# Designing a minibinder for a Frondihabitans antitoxin-domain protein

The target is an antitoxin Xre/MbcA/ParS-like toxin-binding domain-containing protein from Frondihabitans.

Target sequence: MTDEDLGSWDEYVGPFYDTAGVLRLLRMSANDLESLVKIQGVLRLITGDGMVVYPAFQFGSDGTPLPHLREALNCLNSSPSHGWGDALWLNAPEDDLDGLTPAQALRTDRFEEALLFASQAGSVRLS

Starting binder: MDEIISRLEEMAKKSNDLKEFEELLQELFRILRDEELTRRQKMRIKAIIMMIFDKVGPIMLSQ

This is the structural model for those sequences.
Amino acid sequence: MTDEDLGSWDEYVGPFYDTAGVLRLLRMSANDLESLVKIQGVLRLITGDGMVVYPAFQFGSDGTPLPHLREALNCLNSSPSHGWGDALWLNAPEDDLDGLTPAQALRTDRFEEALLFASQAGSVRLS
Amino acid sequence: MDEIISRLEEMAKKSNDLKEFEELLQELFRILRDEELTRRQKMRIKAIIMMIFDKVGPIMLSQ
Repeated sequence: MTDEDLGSWDEYVGPFYDTAGVLRLLRMSANDLESLVKIQGVLRLITGDGMVVYPAFQFGSDGTPLPHLREALNCLNSSPSHGWGDALWLNAPEDDLDGLTPAQALRTDRFEEALLFASQAGSVRLS
Repeated sequence: MDEIISRLEEMAKKSNDLKEFEELLQELFRILRDEELTRRQKMRIKAIIMMIFDKVGPIMLSQ
């Protein structure tokens, strides 16, 4: 595997905002963002060197966070160590969603179907 | 195919070698792309990929 292959990992979950970028995008205070993270209204990840990053796919064209994220994470049986896997799952095109990613489907009237798929993935994740 | 998925799952659980994880990801994505899979088998493969990302995703972006 080359460095170019490693760079393709960014394709699966990136690009990312840093915290300042998210505050600007959402036009909210740091305290409001922290509250939003605590209720799992946005997905916050930490890199190996301790940097805080936010996957861009979770924000709409107007910066609107994903609806139903907390419910999807619960269905996935997510824990604090699972953030990167959660991001991968949410951003992977799904044939059974006609090529939408689960994140995209959460914004549509197919959100219940995406949550069902999250529960199925969560069930397999624990076995 | 189920036996292959089980072996890949065990390798992913036991590994702590970045090169091995990269090789596992290449094979897992190849299987998703190229093989005839049941819905359950697809979910199992994706779960392994998610586990690998939980272990190495942070490292991949730390450069």

All structures here are models, and every effect on binding is computed rather than measured.

## Design 1: P58E

Replacing the binder's P58 with glutamate is predicted to weaken binding. The proline, in helix 3, packs against target T47 and W84 and forms a backbone hydrogen bond with target G48. Glutamate loses all of this and only grazes target S81, suggesting that the site suits a compact, nonpolar ring. The starting binder remains the running best.

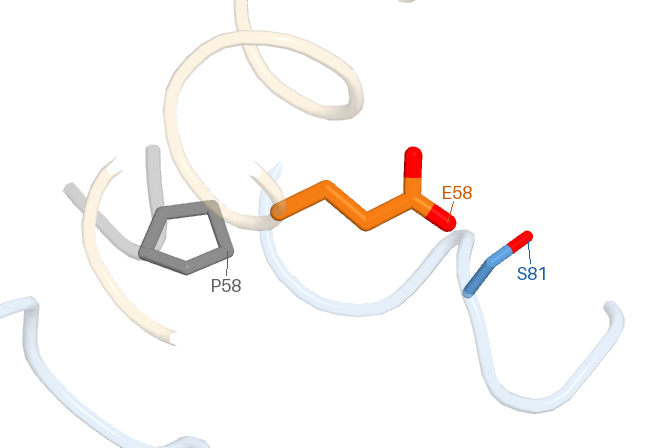
P58E near target S81, with the old binder overlaid on the new pose, the old side chain gray, the new one orange and target residues blue. In every panel, a dashed line is a polar contact in that particular model; only those that persist from model to model count as bonds in the text.

## Design 2: R40K/D54N

With R40K/D54N, predicted binding is essentially unchanged. In helix 3, R40 only brushes target V124, and lysine finds no steady partner. N54 gives up aspartate's salt bridge to target R125 but still packs on target H82 and hydrogen-bonds to the backbone of target G85. The charge may be dispensable, although new packing on target V124 and L126 could mask a cost. Neither replacement is kept.

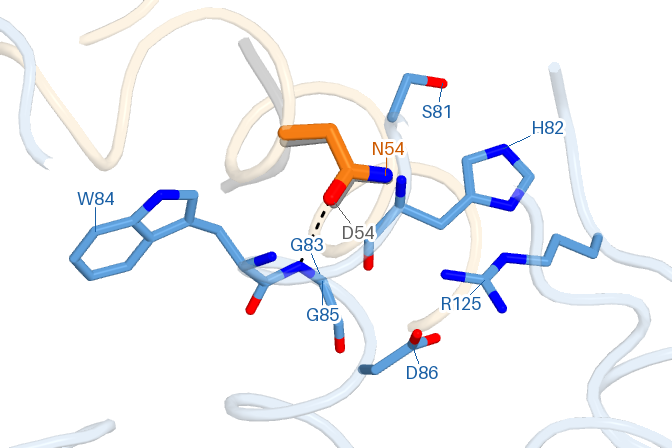
D54N among target H82, G85 and R125.

## Design 3: F53M/I59Y

Predicted affinity is higher for F53M/I59Y, which becomes the running best. F53, in helix 3, lies against a hydrophobic patch formed by target W9, Y12, V13, W84 and L88. Methionine retains W9, W84 and L88 and adds target G85, perhaps because its flexible chain fits more closely. Y59 packs on target G48, which isoleucine scarcely reaches, and binder A47 gains contact with target V124. The two replacements' contributions cannot be separated.

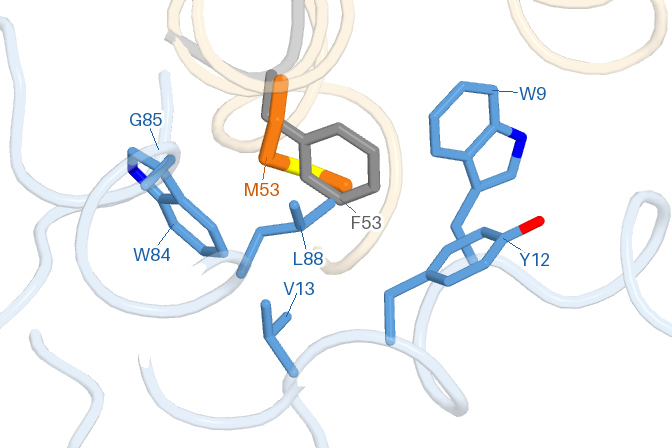
F53M beside target W9, W84, G85 and L88.

## Design 4: G57S/P58E

G57S/P58E is expected to reduce affinity sharply. Unlike glycine, which sits lightly against target W84, S57 hydrogen-bonds to the backbone of target H82, W84 and G85. However, E58 loses the proline's contacts, the binder shifts, and its M43 and I49 lose their packing. New hydrogen bonds need not pay for a displaced helix. P58E is already unfavorable alone, so serine's share is uncertain. The pair is dropped.

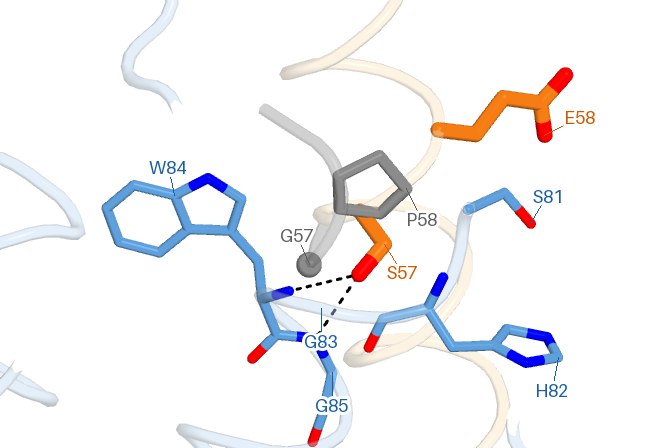
G57S/P58E near target H82, W84 and G85, with the old binder overlaid on the new pose.

## Design 5: F29L

F29L is predicted to be neutral and is not kept. From helix 2, the phenylalanine packs on target L6 and Y12, whereas the smaller leucine just reaches Y12. New contacts from binder R44 to target V124 and binder I52 to target W9 may offset the loss.

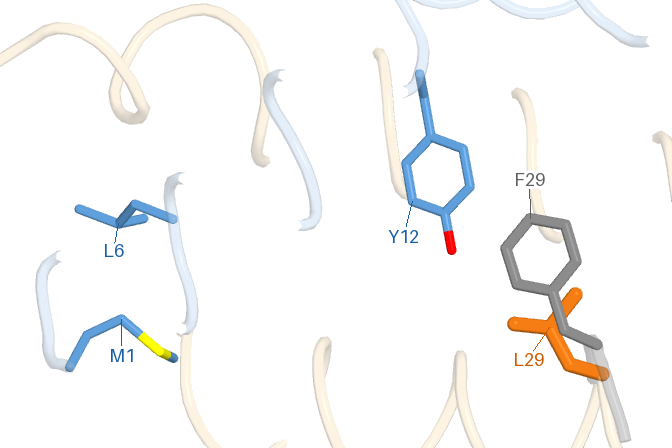
F29L beside target L6 and Y12.

## Design 6: D54W

Predicted affinity is far lower with D54W, and the replacement is rejected. Aspartate fits against target H82, G85 and R125, but with tryptophan the model cannot place the binder reliably. There are no trustworthy new contacts to interpret, though a bulky ring plausibly overfills a polar site that accepts aspartate or asparagine.

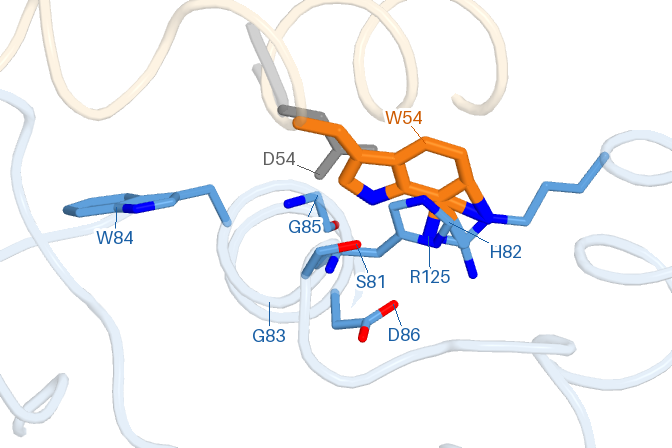
D54W with target H82, G85 and R125.

## Design 7: R33W/L61F

R33W/L61F leaves predicted binding about the same. Position 33, in helix 2, has no steady contact with either side chain. In the binder's terminal loop, L61 packs on target F16, while phenylalanine also reaches target W9, D10, V13 and W84. This broader contact brings no evident gain, a result the contacts do not explain. The running best stands.

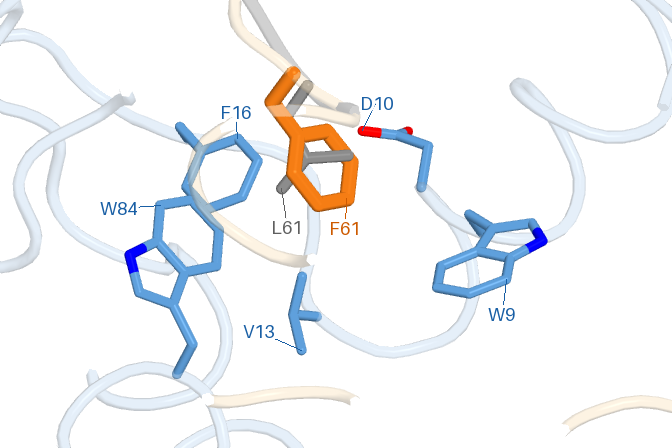
L61F among target W9, D10, V13, F16 and W84.

## Design 8: Q26K

Q26K is expected to have little effect on affinity and is set aside. The glutamine in helix 2 only skims target L6, and lysine makes no lasting contact, so there is probably little to lose.

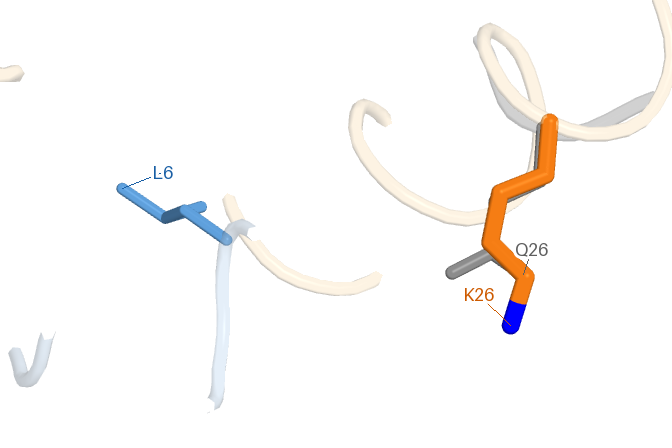
Q26K near target L6.

## Design 9: F29R/L61R

For F29R/L61R, predicted binding is about unchanged. R29 loses target L6 but still packs on target Y12, adding a hydrogen bond to it and a salt bridge to target E11. R61 leaves target F16 and merely grazes target W9. The binder shifts, and its L25, M53 and V56 lose their packing on W9. Polar gains may balance hydrophobic losses, and the pair is not carried forward.

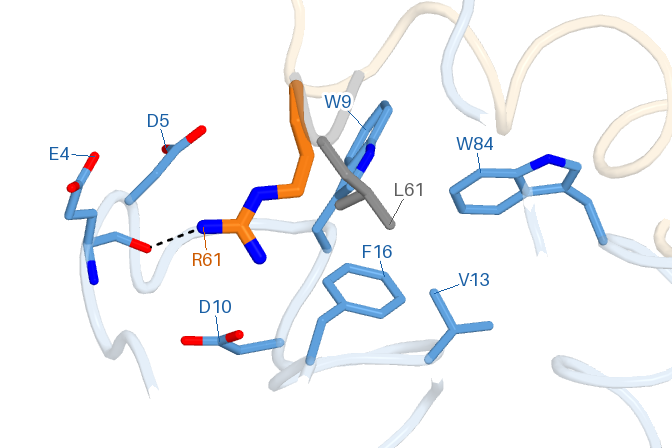
L61R near target W9, V13 and F16.

## Design 10: P58D

P58D is predicted to be deleterious and is discarded. Like glutamate, aspartate gives up target T47, G48 and W84 for a faint contact with S81. The binder also shifts, and its D54 loses the hydrogen bond to target G85. Both acidic replacements point to proline helping to seat this end of helix 3.

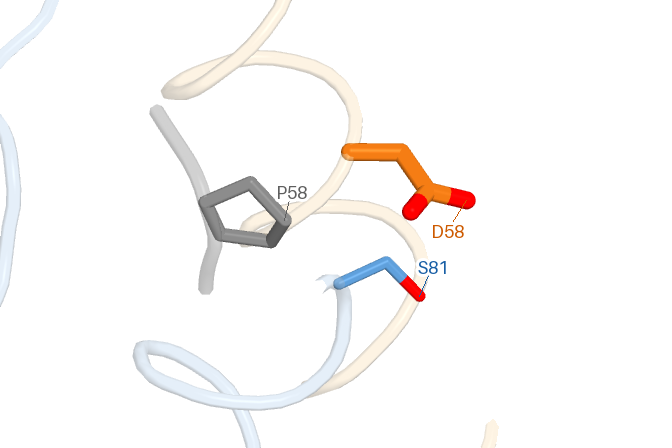
P58D near target S81, with the old binder overlaid on the new pose.

## Design 11: K46N

Predicted affinity holds roughly steady with K46N. The lysine in helix 3 forms a salt bridge with target E94, while the shorter, uncharged asparagine has no steady partner. Salt bridges exposed to water often contribute little, which may apply here, and binder A47 also gains packing on target L126. The running best keeps K46.

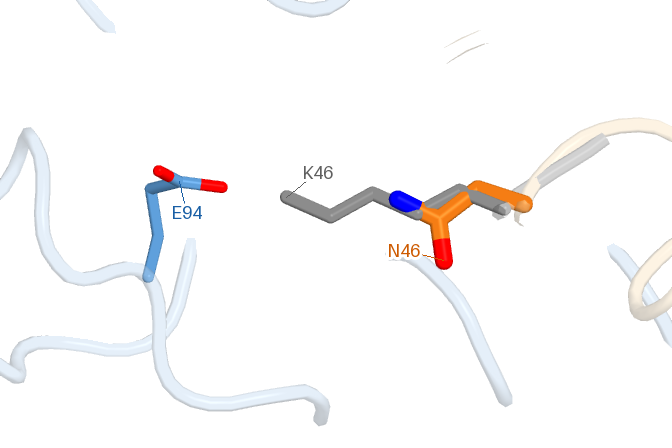
K46N near target E94.

## Design 12: E9K/A47L

Together, E9K/A47L is predicted to weaken binding. The binder's E9, in helix 1, packs on target L126, whereas lysine only brushes target S127. In helix 3, leucine keeps alanine's contact with target V124 and adds target A121. Lost packing at position 9 or crowding at 47 could be responsible. Neither replacement is retained.

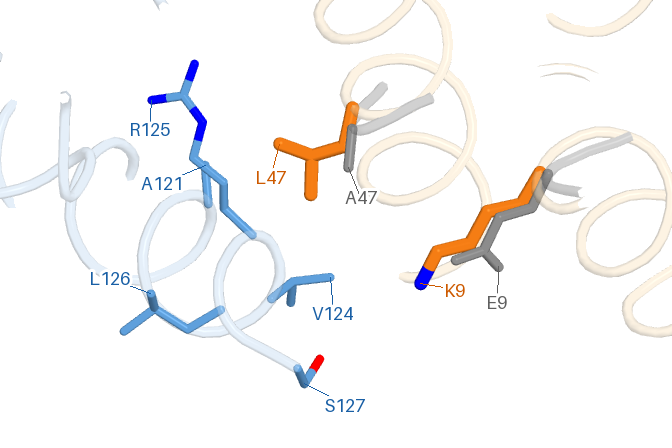
E9K/A47L near target A121, V124, L126 and S127.

## Design 13: I49A

I49A is expected to enhance affinity and joins the running best. The isoleucine in helix 3 packs on target L88, which alanine hardly reaches. Helix 2, however, gains contacts: binder F29 packs on target L88, binder L25 packs on target Y12, and binder E22 hydrogen-bonds to target W9. Removing bulk seems to let the neighboring helix settle against the target.

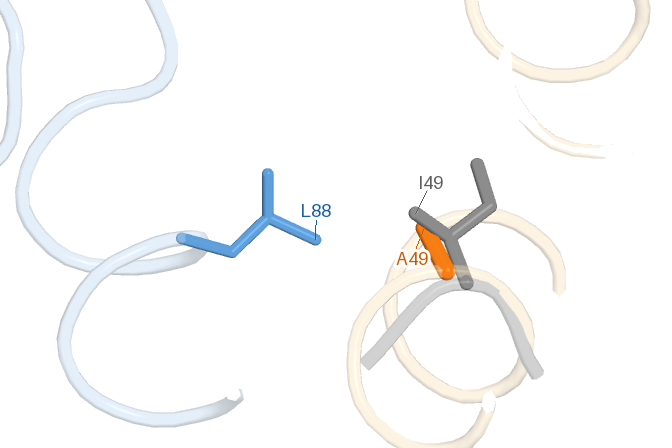
I49A beside target L88.

## Design 14: L25I

With L25I, predicted binding is effectively unchanged. Both side chains pack from helix 2 onto target W9 and Y12, so this aromatic surface appears to accept either branching pattern. Leucine stays.

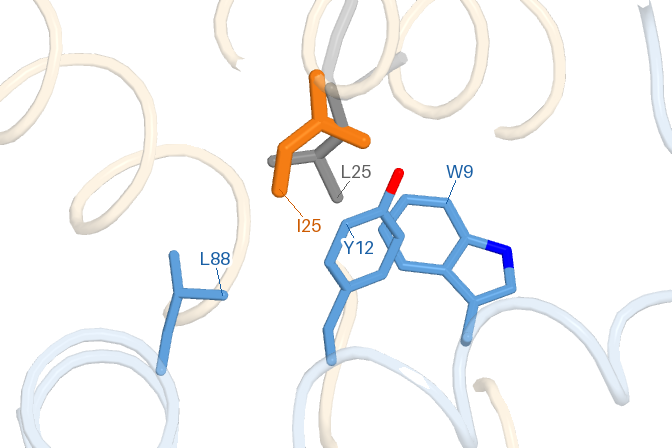
L25I beside target W9, Y12 and L88.

## Design 15: Q26I/G57D

Q26I/G57D is predicted to be strongly deleterious and is dropped. I26 loses glutamine's faint contacts with target D5 and Y12. D57 presses against target S81, H82 and W84 and hydrogen-bonds to the backbone of G83 and W84. The binder shifts, losing its hydrogen bonds from E22 to target W9 and from R39 to target Q120. Since position 26 tolerates lysine, crowding at 57 is the likelier cause, though this pair cannot establish it.

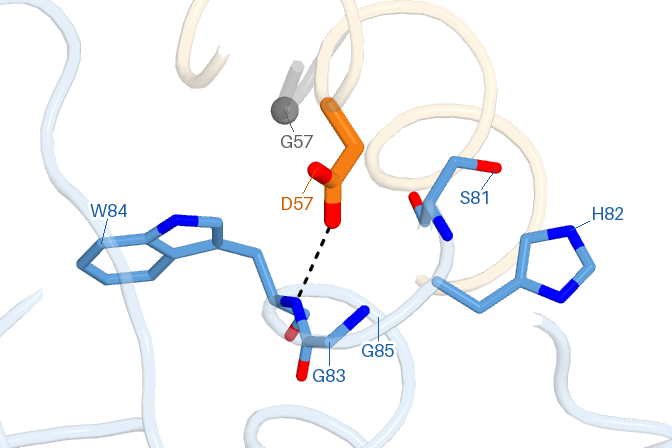
G57D against target S81, H82, G83 and W84, with the old binder overlaid on the new pose.

## Design 16: G57N

Predicted affinity is lower with G57N alone, so glycine stays. Asparagine packs on target W84 more fully than glycine does, but binder Y59 loses target G48 and binder L61 loses target F16. Together with the serine and aspartate designs, this suggests that a side chain here disturbs the close approach of helix 3.

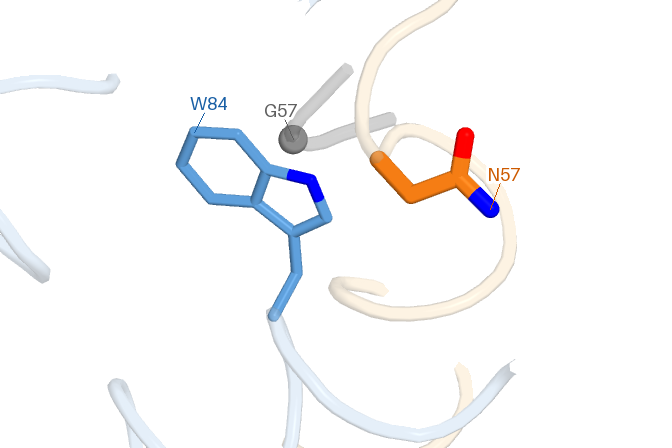
G57N beside target W84.

## Design 17: M43T

M43T is predicted to strengthen binding and is carried into the running best. The methionine in helix 3 packs on target Q120 and V124, while threonine keeps only Q120. Nearby, binder K46 gains packing on target W89 and a hydrogen bond to the backbone of target P93, and binder A49 now packs on target L88. The shorter side chain may seat the helix better, outweighing the loss of binder E22's hydrogen bond to target W9.

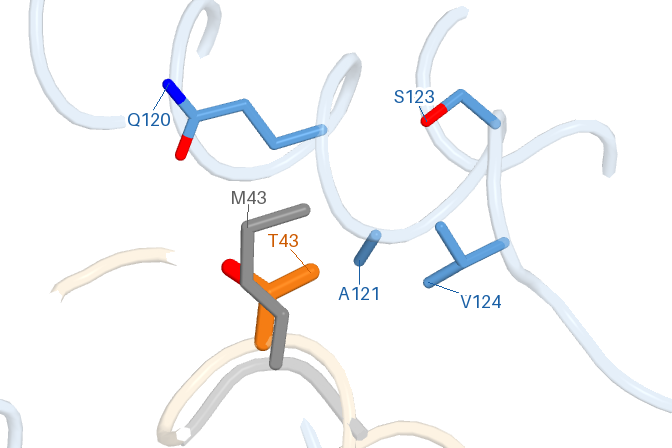
M43T near target Q120, A121 and V124.

## Design 18: A47V

A47V is predicted to be neutral. Valine extends alanine's packing on target V124 to A121 and R125, but binder M50 loses its own contact with R125. The added bulk seems mainly to redistribute packing along helix 3, and alanine is retained.

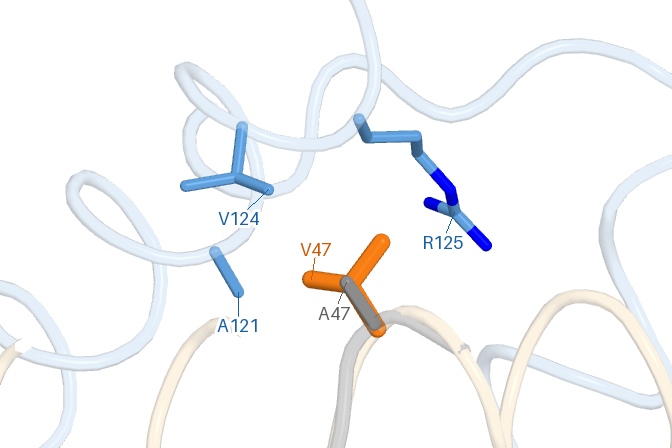
A47V beside target A121, V124 and R125.

## Design 19: F29L

On the current running best, F29L is expected to reduce affinity and is rejected. F29 now spans target Y12, L88 and A92, while leucine reaches only Y12. Binder L25 and A49 also lose target L88, and binder K46 loses its hydrogen bond to target P93. The same replacement is neutral in design 5, before I49A and M43T, suggesting that the ring matters more once it reaches L88.

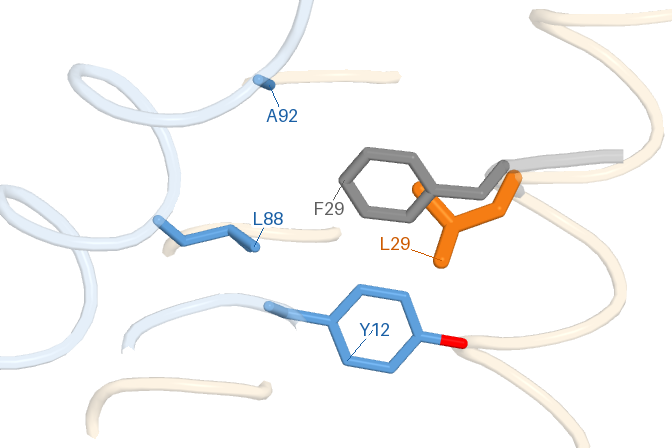
F29L near target Y12, L88 and A92.

## What this target wants from a binder

The overall best design carries M43T/I49A/F53M/I59Y. Its predicted affinity is far higher than the starting binder's, and its interface is modeled with confidence.

Final binder: MDEIISRLEEMAKKSNDLKEFEELLQELFRILRDEELTRRQKTRIKAIAMMIMDKVGPYMLSQ

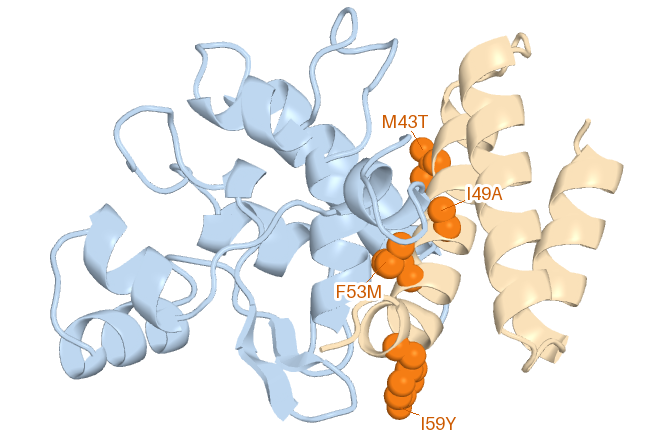
The final complex, with the target pale blue, the binder pale orange and side chains that differ from the start as orange spheres.

The predictions favor hydrophobic packing from helices 2 and 3 across target W9, Y12, V13, W84 and L88. Binder M53 lies at its center, flanked by M50, M60 and a branched aliphatic residue at 25. Methionine at 53 is favored together with tyrosine at 59, which packs on target G48. Small side chains at 43 and 49 appear to let their neighbors fit better, and with those in place, position 29 prefers phenylalanine to leucine.

Toward the end of helix 3, the models favor a small polar residue at 54, glycine at 57 and proline at 58, set against target T47, G48 and the H82 to G85 stretch. At the other end, binder R39, K42 and K46 pair with target E94, D95 and D96. Only K46 is varied in this group, and its charge appears dispensable before I49A and M43T are introduced.

The predictions argue against tryptophan at 54, side chains at 57, acidic residues at 58 and the E9K/A47L pair. Extra bulk at 47 or 61 brings no predicted gain, so each replacement is best judged by how the whole binder sits afterward.